Designing a nanobody against a bacterial CENP-V/GFA domain

How can a nanobody grip a surface where greasy side chains lie among acidic ones and stretches of loop backbone? Covering the former is favorable, but burying a polar group costs energy unless it finds a partner. That is the problem posed by this site on a bacterial CENP-V/GFA domain-containing protein.

Target sequence: MKFTGQCVCGGVTWTVDGEAVSQFYCHCRSCQKATSAPAVAIAIFPASDVAFSGQPASLSITGEEGAAARLYCAGCGTRVANKPGAEGFTELLAMFPPLCDSTDWFQPSMHLFYEESGIEVSDKLPKYLDMPEAFGGSGKTL

Starting nanobody: QVQLVESGGGLVQAGGSLRLSCAASGSSGRIFFMGWYRQAPGKQRELVAAIYLSDSIKYADSVKGRFTLSRDNAKNTVYLQMNSLKPEDTAVYYCNVFAQREYWGQGTQVTVSS

Folding the sequences together gives this model.
């Protein structure tokens, strides 16, 4: 599967060639603050499947080495991807499907950090209070 | 629609060894996580060992140096070699796989007698 996307100004573009490792909506407070949105659509890919043009700038979320980082267009501020900092997530990128030129490939399987959500979602996807156990969470769902 | 086949459990004397295997079939994309959790009676389920897509391996502190996790990518199978077993290792061991969503095995009993 192959698709493209770009920031608001077009200064950073990307091509993704591969299948997502995971696809979900994140409701955590950090995502809410970072986007001013009640939840964020996220698809995780191996970084090797993603090619950027107009290299994005990077901002460490905590300032610590190896911590999660936000990738953004320095020209327009669009948040284009995240580098997860958690063990096991090295060499992965979190991409944001709505920034892509096509979104018909996006098939989320779950909601994460739903306990922190300020909205109610009535779909049939499992709603994890935090995360699946494989992601280091409790595995508890509503 | 991934199915997990677990094997290798049983009864063993303290100091002995067992090897668990978990084969994942019906692939639904790339496997992010394959590993083992265990649950003793009256306790919460805890991670024992896991291997990630990055090939990094994580072990619980209580098993480091005694247990070894390995993977056969051609067979989508993970193996847990358990050496120097202690009565405290007695539990039901569950295979856990994440491939687009989380899958759990039925569990296999490991019993270590003193």
């Amino acid at each position: 599967m192959k698709f493209t996307g770009q920031c608001v100004c077009g200064g950073v573009t990307w091509t993704v060639d591969g299948e997502a490792v995971s696809q979900f909506y994140c409701h955590c407070r950090s995502c809410q603050k970072a986007t001013s949105a009640p939840a964020v659509a996220i698809a995780i890919f191996p970084a090797s499947d993603v090619a950027f043009s107009g290299q994005p700038a990077s901002l460490s979320i905590t300032g610590e080495e190896g911590a999660a980082a936000r990738l953004y267009c320095a020209g327009c501020g669009t948040r284009v991807a995240n580098k997860p900092g958690a063990e096991g997530f090295t060499e992965l990128l979190a991409m944001f499907p709505p920034l892509c030129d096509s979104t018909d490939w996006f098939q989320p399987s779950m909601h994460l950090f739903y306990e922190e959500s300020g909205i109610e979602v009535s779909d049939k996807l499992p709603k994890y209070l935090d995360m699946p156990e494989a992601f280091g969470g409790s595995g508890k769902t509503l | 629609q991934v199915q997990l086949v677990e094997s290798g459990g049983g009864l063993v004397q303290a100091g002995g060894s067992l090897r668990l295997s978990c084969a994942a079939s019906g692939s639904s994309g790339r496997i992010f996580f394959m590993g083992w959790y265990r649950q003793a009676p009256g306790k919460q389920r805890e991670l024992v060992a896991a291997i990630y897509l990055s090939d990094s391996i994580k072990y619980a502190d209580s098993v480091k140096g005694r247990f070894t996790l390995s993977r056969d990518n051609a067979k989508n199978t993970v193996y847990l070699q358990m050496n120097s077993l202690k009565p405290e290792d007695t539990a039901v061991y569950y295979c856990n796989v994440f491939a687009q969503r989380e899958y759990w095995g039925q569990g296999t009993q490991v019993t270590v007698s003193s």

Numbering runs sequentially along each chain, not by an antibody scheme. All structures and outcomes here are computed, not measured.

Initially, binder Phe32 lies against target Val21, Gly88, Phe89, Leu92 and Phe135. Binder Phe33, Tyr37, Arg45, Phe98, Glu102 and Trp104 gather around the target's Pro132–Phe135 segment, which is mostly helical. Each mutant is made from the incumbent, the best design so far, and compared with it.

Problem 1. Would p.Asp55Gly, in CDR2, make a stronger or a weaker candidate for binding?

Solution. Stronger, by prediction. Neither aspartate nor glycine touches the target consistently, so contacts do not explain the gain. Glycine might ease a loop turn or remove an unhelpful charge near an acidic surface. This mutant becomes the incumbent.

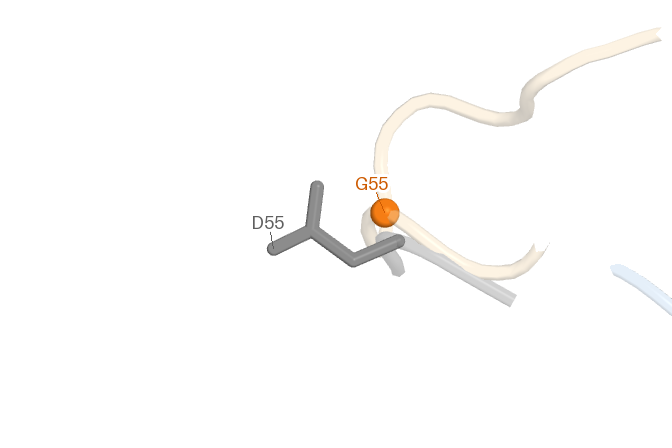
Position 55 in p.Asp55Gly, with no target residue near enough to draw; close-ups show old side chains in gray, new ones in orange and target residues in blue. Dashes in these pictures mark polar contacts in a single prediction; the description keeps to bonds found in a majority of the models.

Problem 2. Would you expect p.Phe32Asn + p.Phe98Tyr, in CDR1 and CDR3, to destabilise the complex?

Solution. Yes, the predicted loss is large, and no reliable binding arrangement emerges. The original rings both cover target Phe135, with binder Phe98 also meeting target Ser22, Met110, Pro132 and Ala134. Either substitution could bury an unsatisfied polar group. Neither is kept.

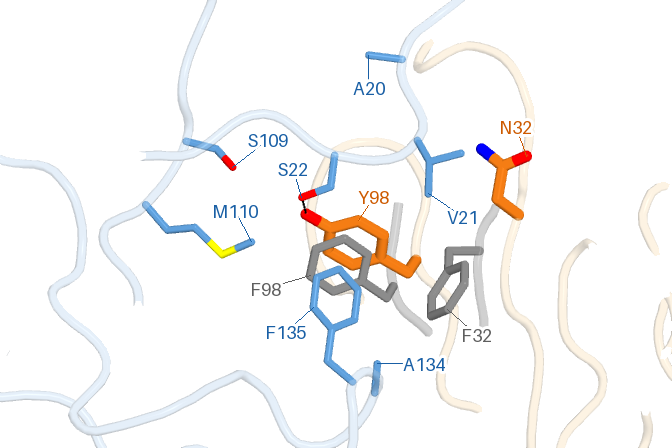
The p.Phe32Asn + p.Phe98Tyr sites beside target Val21, Met110 and Phe135.

Problem 3. Quick check on p.Phe33Ile + p.Arg101Glu, in CDR1 and CDR3: gain, loss or wash?

Solution. A predicted gain. Binder Phe33 meets only target Ala134, whereas Ile33 also reaches Phe135. Position 101 merely grazes target Ser109 with either charge. Elsewhere, binder Lys58 picks up target Glu87 and binder Phe98 leaves target Ser22. Better nonpolar fit is plausible, though this pair cannot apportion credit. Both substitutions enter the incumbent.

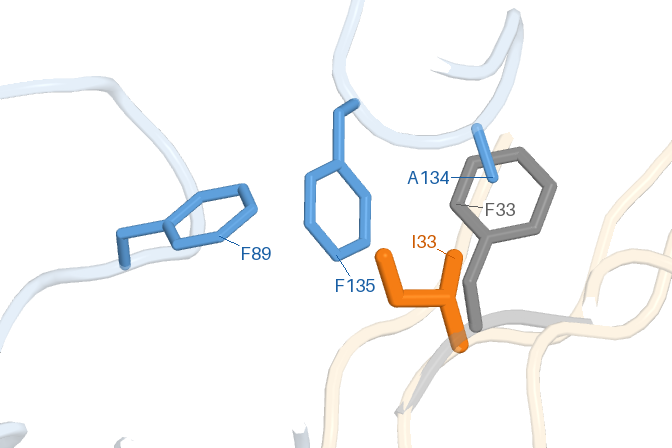
The p.Phe33Ile site beside target Phe89, Ala134 and Phe135.

Problem 4. Is p.Phe32Met + p.Lys58Gly, in CDR1 and CDR2, a stronger or a weaker candidate?

Solution. Neither; the model finds it about equivalent. Methionine keeps target Val21, Phe89 and Phe135 but misses Leu92, and glycine gives up lysine's contact with target Glu87. Unless the effects cancel, neither lost contact seems essential. The incumbent stays.

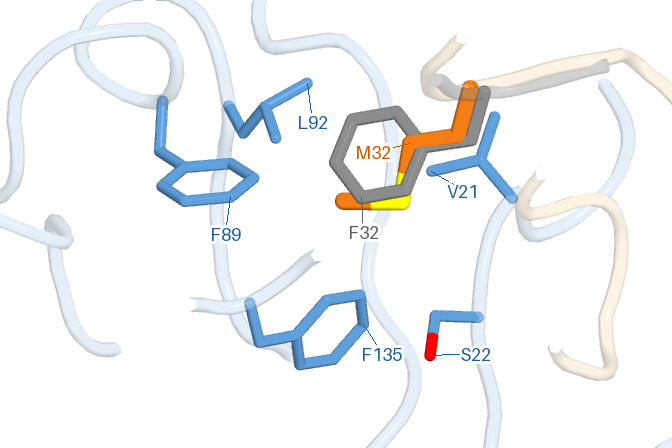
The p.Phe32Met site among target Val21, Phe89, Leu92 and Phe135.

Problem 5. Should p.Ile33Ser + p.Glu101Gln destabilise the complex?

Solution. No, predicted stability stays about the same. Serine loses target Phe135 and only skims Ala134, while glutamine remains as marginal to target Ser109 as glutamate. Binder Gln100 gains a hydrogen bond to the backbone of target Val21, which may offset the lost packing. Neither substitution is adopted.

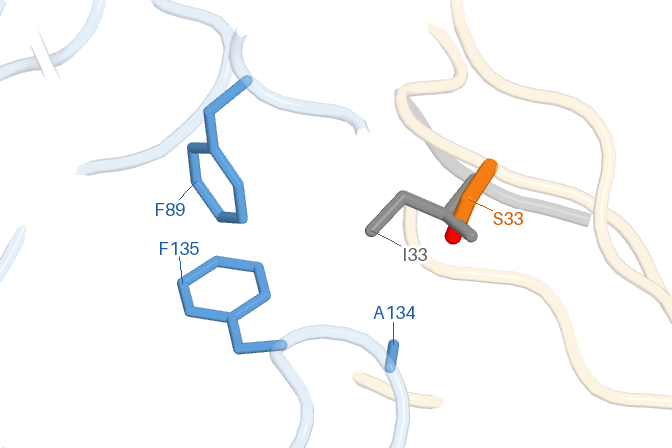
The p.Ile33Ser site near target Phe89, Ala134 and Phe135.

Problem 6. What about p.Ile33Leu alone: gain, loss or wash?

Solution. A large predicted loss. Leucine keeps target Ala134 but loses Phe135. That is unlikely to be the whole reason, since the serine mutant loses more contact and holds up. Leucine branches one carbon farther from the backbone than isoleucine, perhaps placing bulk where it fits badly. Ile33 stays.

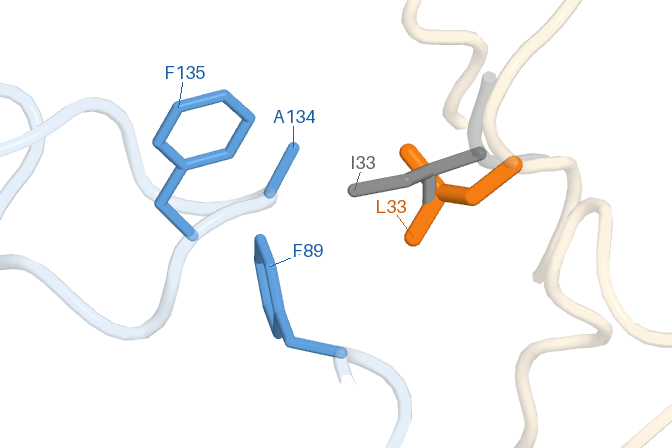
The p.Ile33Leu site beside target Ala134 and Phe135.

Problem 7. Would p.Phe98Trp + p.Glu101Ile, both in CDR3, bind more strongly or more weakly?

Solution. Far more weakly, the model suggests. Tryptophan keeps target Met110, Pro132 and Phe135 but loses Ala134, while isoleucine settles against target Ser109. Binder Arg30, Phe32 and Tyr52 gain contacts, but Lys58 leaves target Glu87, and target Glu133 loses both its backbone hydrogen bond with binder Tyr37 and its salt bridge with binder Arg45. The larger ring may shift the nanobody off these framework anchors. The pair is dropped.

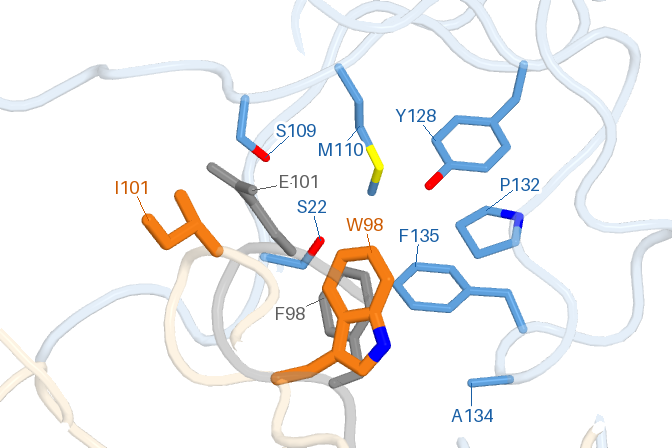
The p.Phe98Trp + p.Glu101Ile sites with target Ser109, Met110, Pro132 and Phe135.

Problem 8. Would you expect p.Leu53Arg + p.Glu102Ile, in CDR2 and CDR3, to destabilise the complex?

Solution. Yes, severely in the prediction, which leaves the docking uncertain. Binder Leu53 only brushes target Val21 and Pro46. Binder Glu102, however, rests on target Pro132 and Glu133 and hydrogen-bonds to the backbone of Glu133 and Ala134. Isoleucine's side chain cannot form such bonds, making it the likelier cause. The incumbent stands.

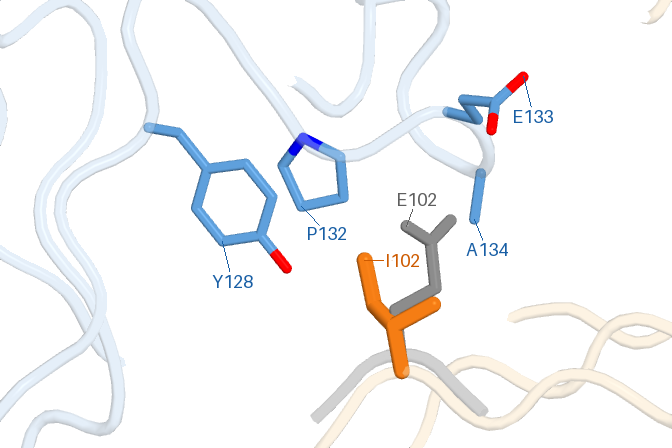
The p.Glu102Ile substitution laid onto the earlier design's pose, near target Pro132, Glu133 and Ala134.

Problem 9. Quick check on the reversion p.Ile33Phe: gain, loss or wash?

Solution. A predicted loss. Position 33 again meets target Ala134 without Phe135. Gains elsewhere do not compensate: binder Arg30 reaches target Pro46, Lys58 forms a salt bridge with target Glu87, and Phe98 regains target Ser22. This isolates a benefit of isoleucine over phenylalanine, and Ile33 is retained.

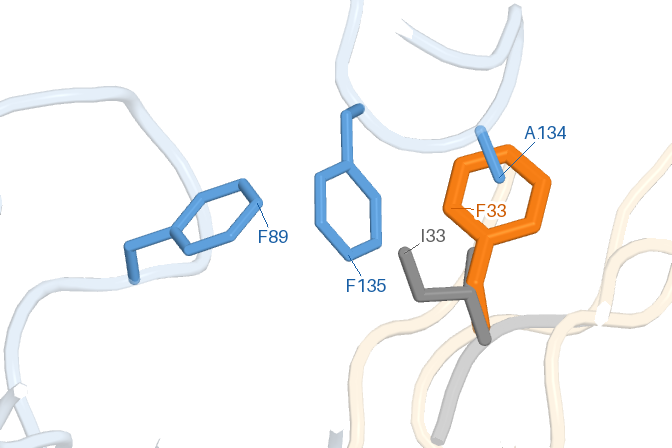
The p.Ile33Phe site with target Phe89, Ala134 and Phe135.

Problem 10. Is p.Glu102Ile by itself a stronger or a weaker candidate?

Solution. Much weaker by prediction, with no dependable placement on the target. This substitution suffices without p.Leu53Arg. Backbone NH groups at the start of a helix often need an acceptor, and binder Glu102 probably supplies one to target Glu133 and Ala134. Glutamate stays.

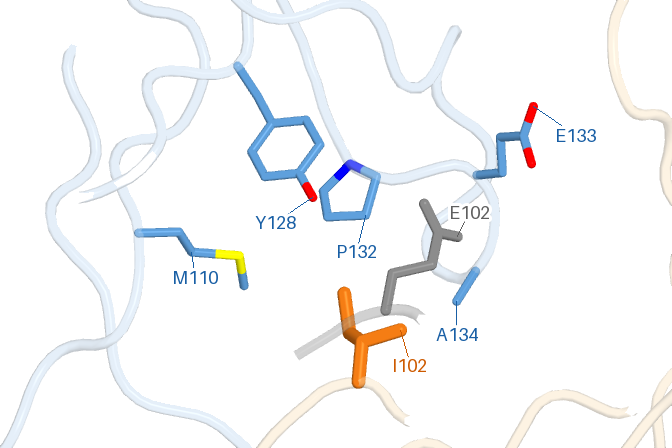
The p.Glu102Ile site beside target Tyr128, Pro132, Glu133 and Ala134.

Problem 11. Should p.Ile33Trp + p.Phe98Met destabilise the complex?

Solution. Yes, the computed loss is large and the binding geometry unresolved. Binder Ile33 and Phe98 both ordinarily press on target Ala134 and Phe135. Tryptophan may crowd that surface, while methionine replaces a rigid, flat face with a flexible chain. Either could be responsible, and both are discarded.

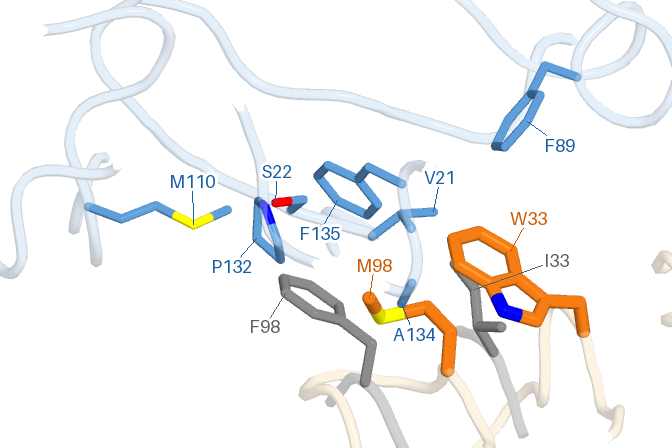
The p.Ile33Trp + p.Phe98Met sites around target Met110, Ala134 and Phe135.

Problem 12. Consider p.Arg30Ser + p.Glu102Gln, in CDR1 and CDR3: gain, loss or wash?

Solution. A large predicted loss, without a trustworthy model of the complex. Serine cannot maintain the salt bridge from binder Arg30 to target Asp49. Glutamine preserves Glu102's shape but, being neutral, should accept backbone hydrogen bonds less strongly. The two effects cannot be separated, and the incumbent remains.

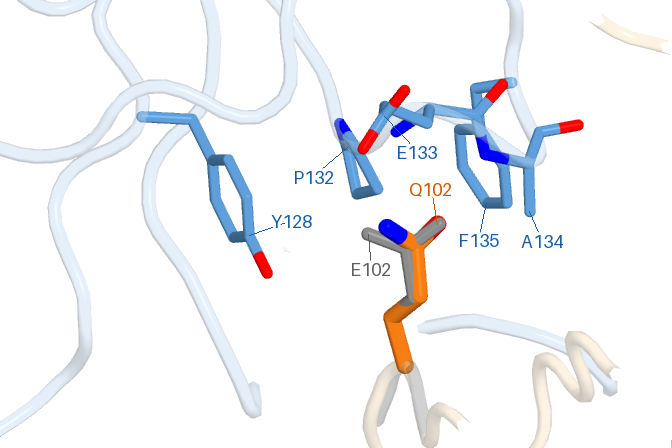
The p.Glu102Gln substitution overlaid on the earlier design's pose, beside target Pro132, Glu133 and Ala134.

Problem 13. Would p.Glu102Arg make a stronger or a weaker candidate?

Solution. A far weaker one in the model, which finds no convincing fit. Pairing arginine with acidic target Glu133 sounds attractive, but binder Glu102 hydrogen-bonds to that residue's backbone. Arginine's side chain is a donor where an acceptor appears necessary. Glu102 is kept.

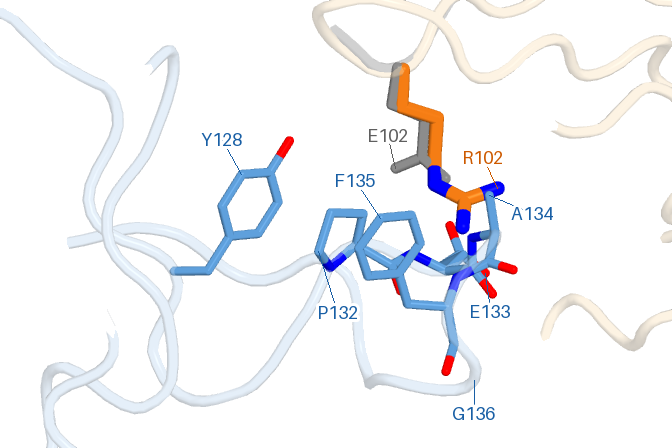
The p.Glu102Arg substitution placed on the earlier design's pose, along target Pro132 to Gly136.

Problem 14. Would you expect p.Asn96Tyr + p.Phe98Leu, both in CDR3, to destabilise the complex?

Solution. Yes, greatly by prediction, and the nanobody cannot be placed with confidence. Binder Asn96 lies just within reach of target Ala134, so tyrosine may lack room. Leucine may cover less of the Met110, Pro132, Ala134 and Phe135 patch on the target than Phe98 does. Neither substitution goes forward.

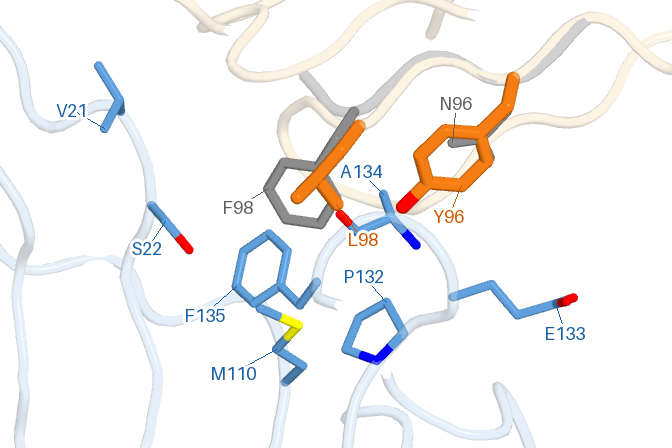
The p.Asn96Tyr + p.Phe98Leu substitutions on the earlier design's pose, near target Met110, Ala134 and Phe135.

Problem 15. Quick check on p.Phe32Tyr + p.Lys58Tyr: gain, loss or wash?

Solution. A large computed loss. Binder Tyr32 retains target Val21, Phe89, Leu92 and Phe135, while Tyr58 loses target Glu87. Contacts explain little, since the Gly58 mutant gives up Glu87 with no net cost. A buried hydroxyl at 32 or awkward bulk at 58 could be responsible. The incumbent holds.

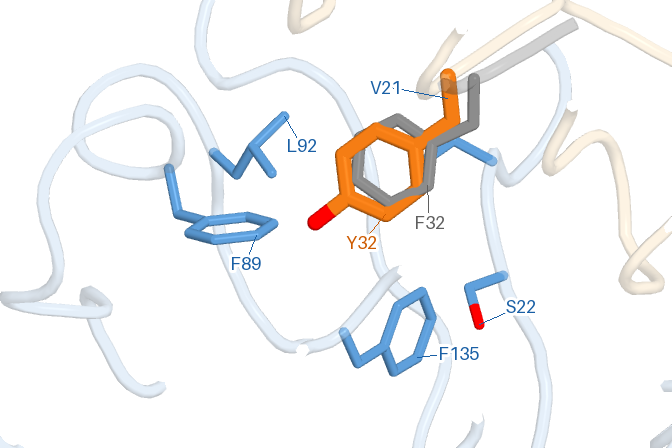
The p.Phe32Tyr site among target Val21, Phe89, Leu92 and Phe135.

Problem 16. Is p.Phe32Leu + p.Glu101Arg a stronger or a weaker candidate?

Solution. Stronger, the prediction says. Leucine keeps target Val21, Phe89 and Phe135 while releasing Leu92. The restored arginine skims target Leu125 and Pro126 as well as Ser109. Binder Arg30 gains contact with target Pro46 and a hydrogen bond to the backbone of target Glu19. A smaller residue at 32 may let CDR1 settle better, but neither substitution is tested alone. Both join the incumbent.

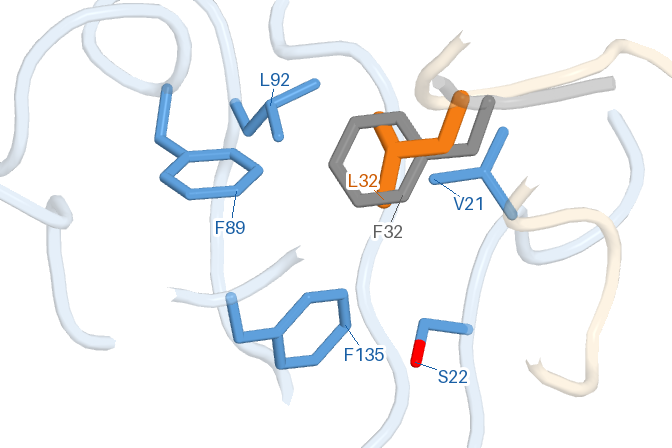
The p.Phe32Leu site beside target Val21, Phe89, Leu92 and Phe135.

Problem 17. Should p.Leu53Tyr + p.Phe98Val destabilise the complex?

Solution. Yes, the predicted loss is large, and no credible arrangement is found. Valine is probably too short to replace binder Phe98 across target Ser22, Met110, Ala134 and Phe135. Tyrosine may also crowd target Val21 and Pro46, which binder Leu53 only grazes. The pair is set aside.

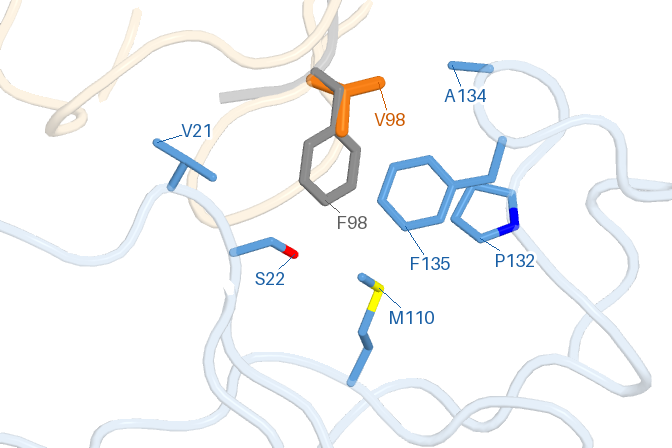
The p.Phe98Val site near target Ser22, Met110, Ala134 and Phe135.

The best design overall is the mutant from Problem 16. It differs from the start by p.Phe32Leu + p.Phe33Ile + p.Asp55Gly, position 101 having returned to arginine. It is predicted to bind far better than the start, with a confidently modelled interface.

Final nanobody: QVQLVESGGGLVQAGGSLRLSCAASGSSGRILIMGWYRQAPGKQRELVAAIYLSGSIKYADSVKGRFTLSRDNAKNTVYLQMNSLKPEDTAVYYCNVFAQREYWGQGTQVTVSS

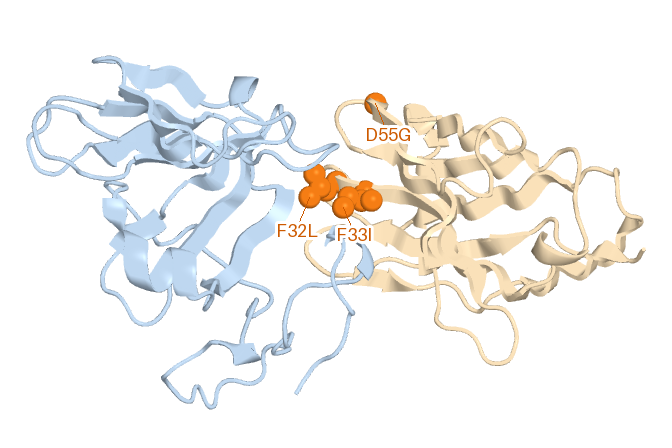
The final complex, with the target pale blue, the binder pale orange and side chains that differ from the start as orange spheres.

What does this target want? The predictions favor nonpolar cover around its Phe135. Binder position 32 suits leucine, phenylalanine or methionine against target Val21, Phe89 and Phe135, whereas both mutants with polar groups there fare badly. Position 33 favors isoleucine over leucine or phenylalanine, with serine tolerated in one pairing. Phenylalanine is the safest choice at 98, since every mutant replacing it does much worse, although each carries a second substitution.

The predictions also favor polar anchors: glutamate at binder 102 for the backbone of target Glu133 and Ala134, binder Tyr37 and Arg45 engaging Glu133, and binder Arg30 reaching target Glu19 and Asp49. Of these, only Glu102 is tested alone. Glycine is preferred to aspartate at binder 55, and position 101 appears permissive. The main things to avoid are a hydrophobic or positive side chain at 102, replacement of Phe98, and poorly shaped bulk at 33.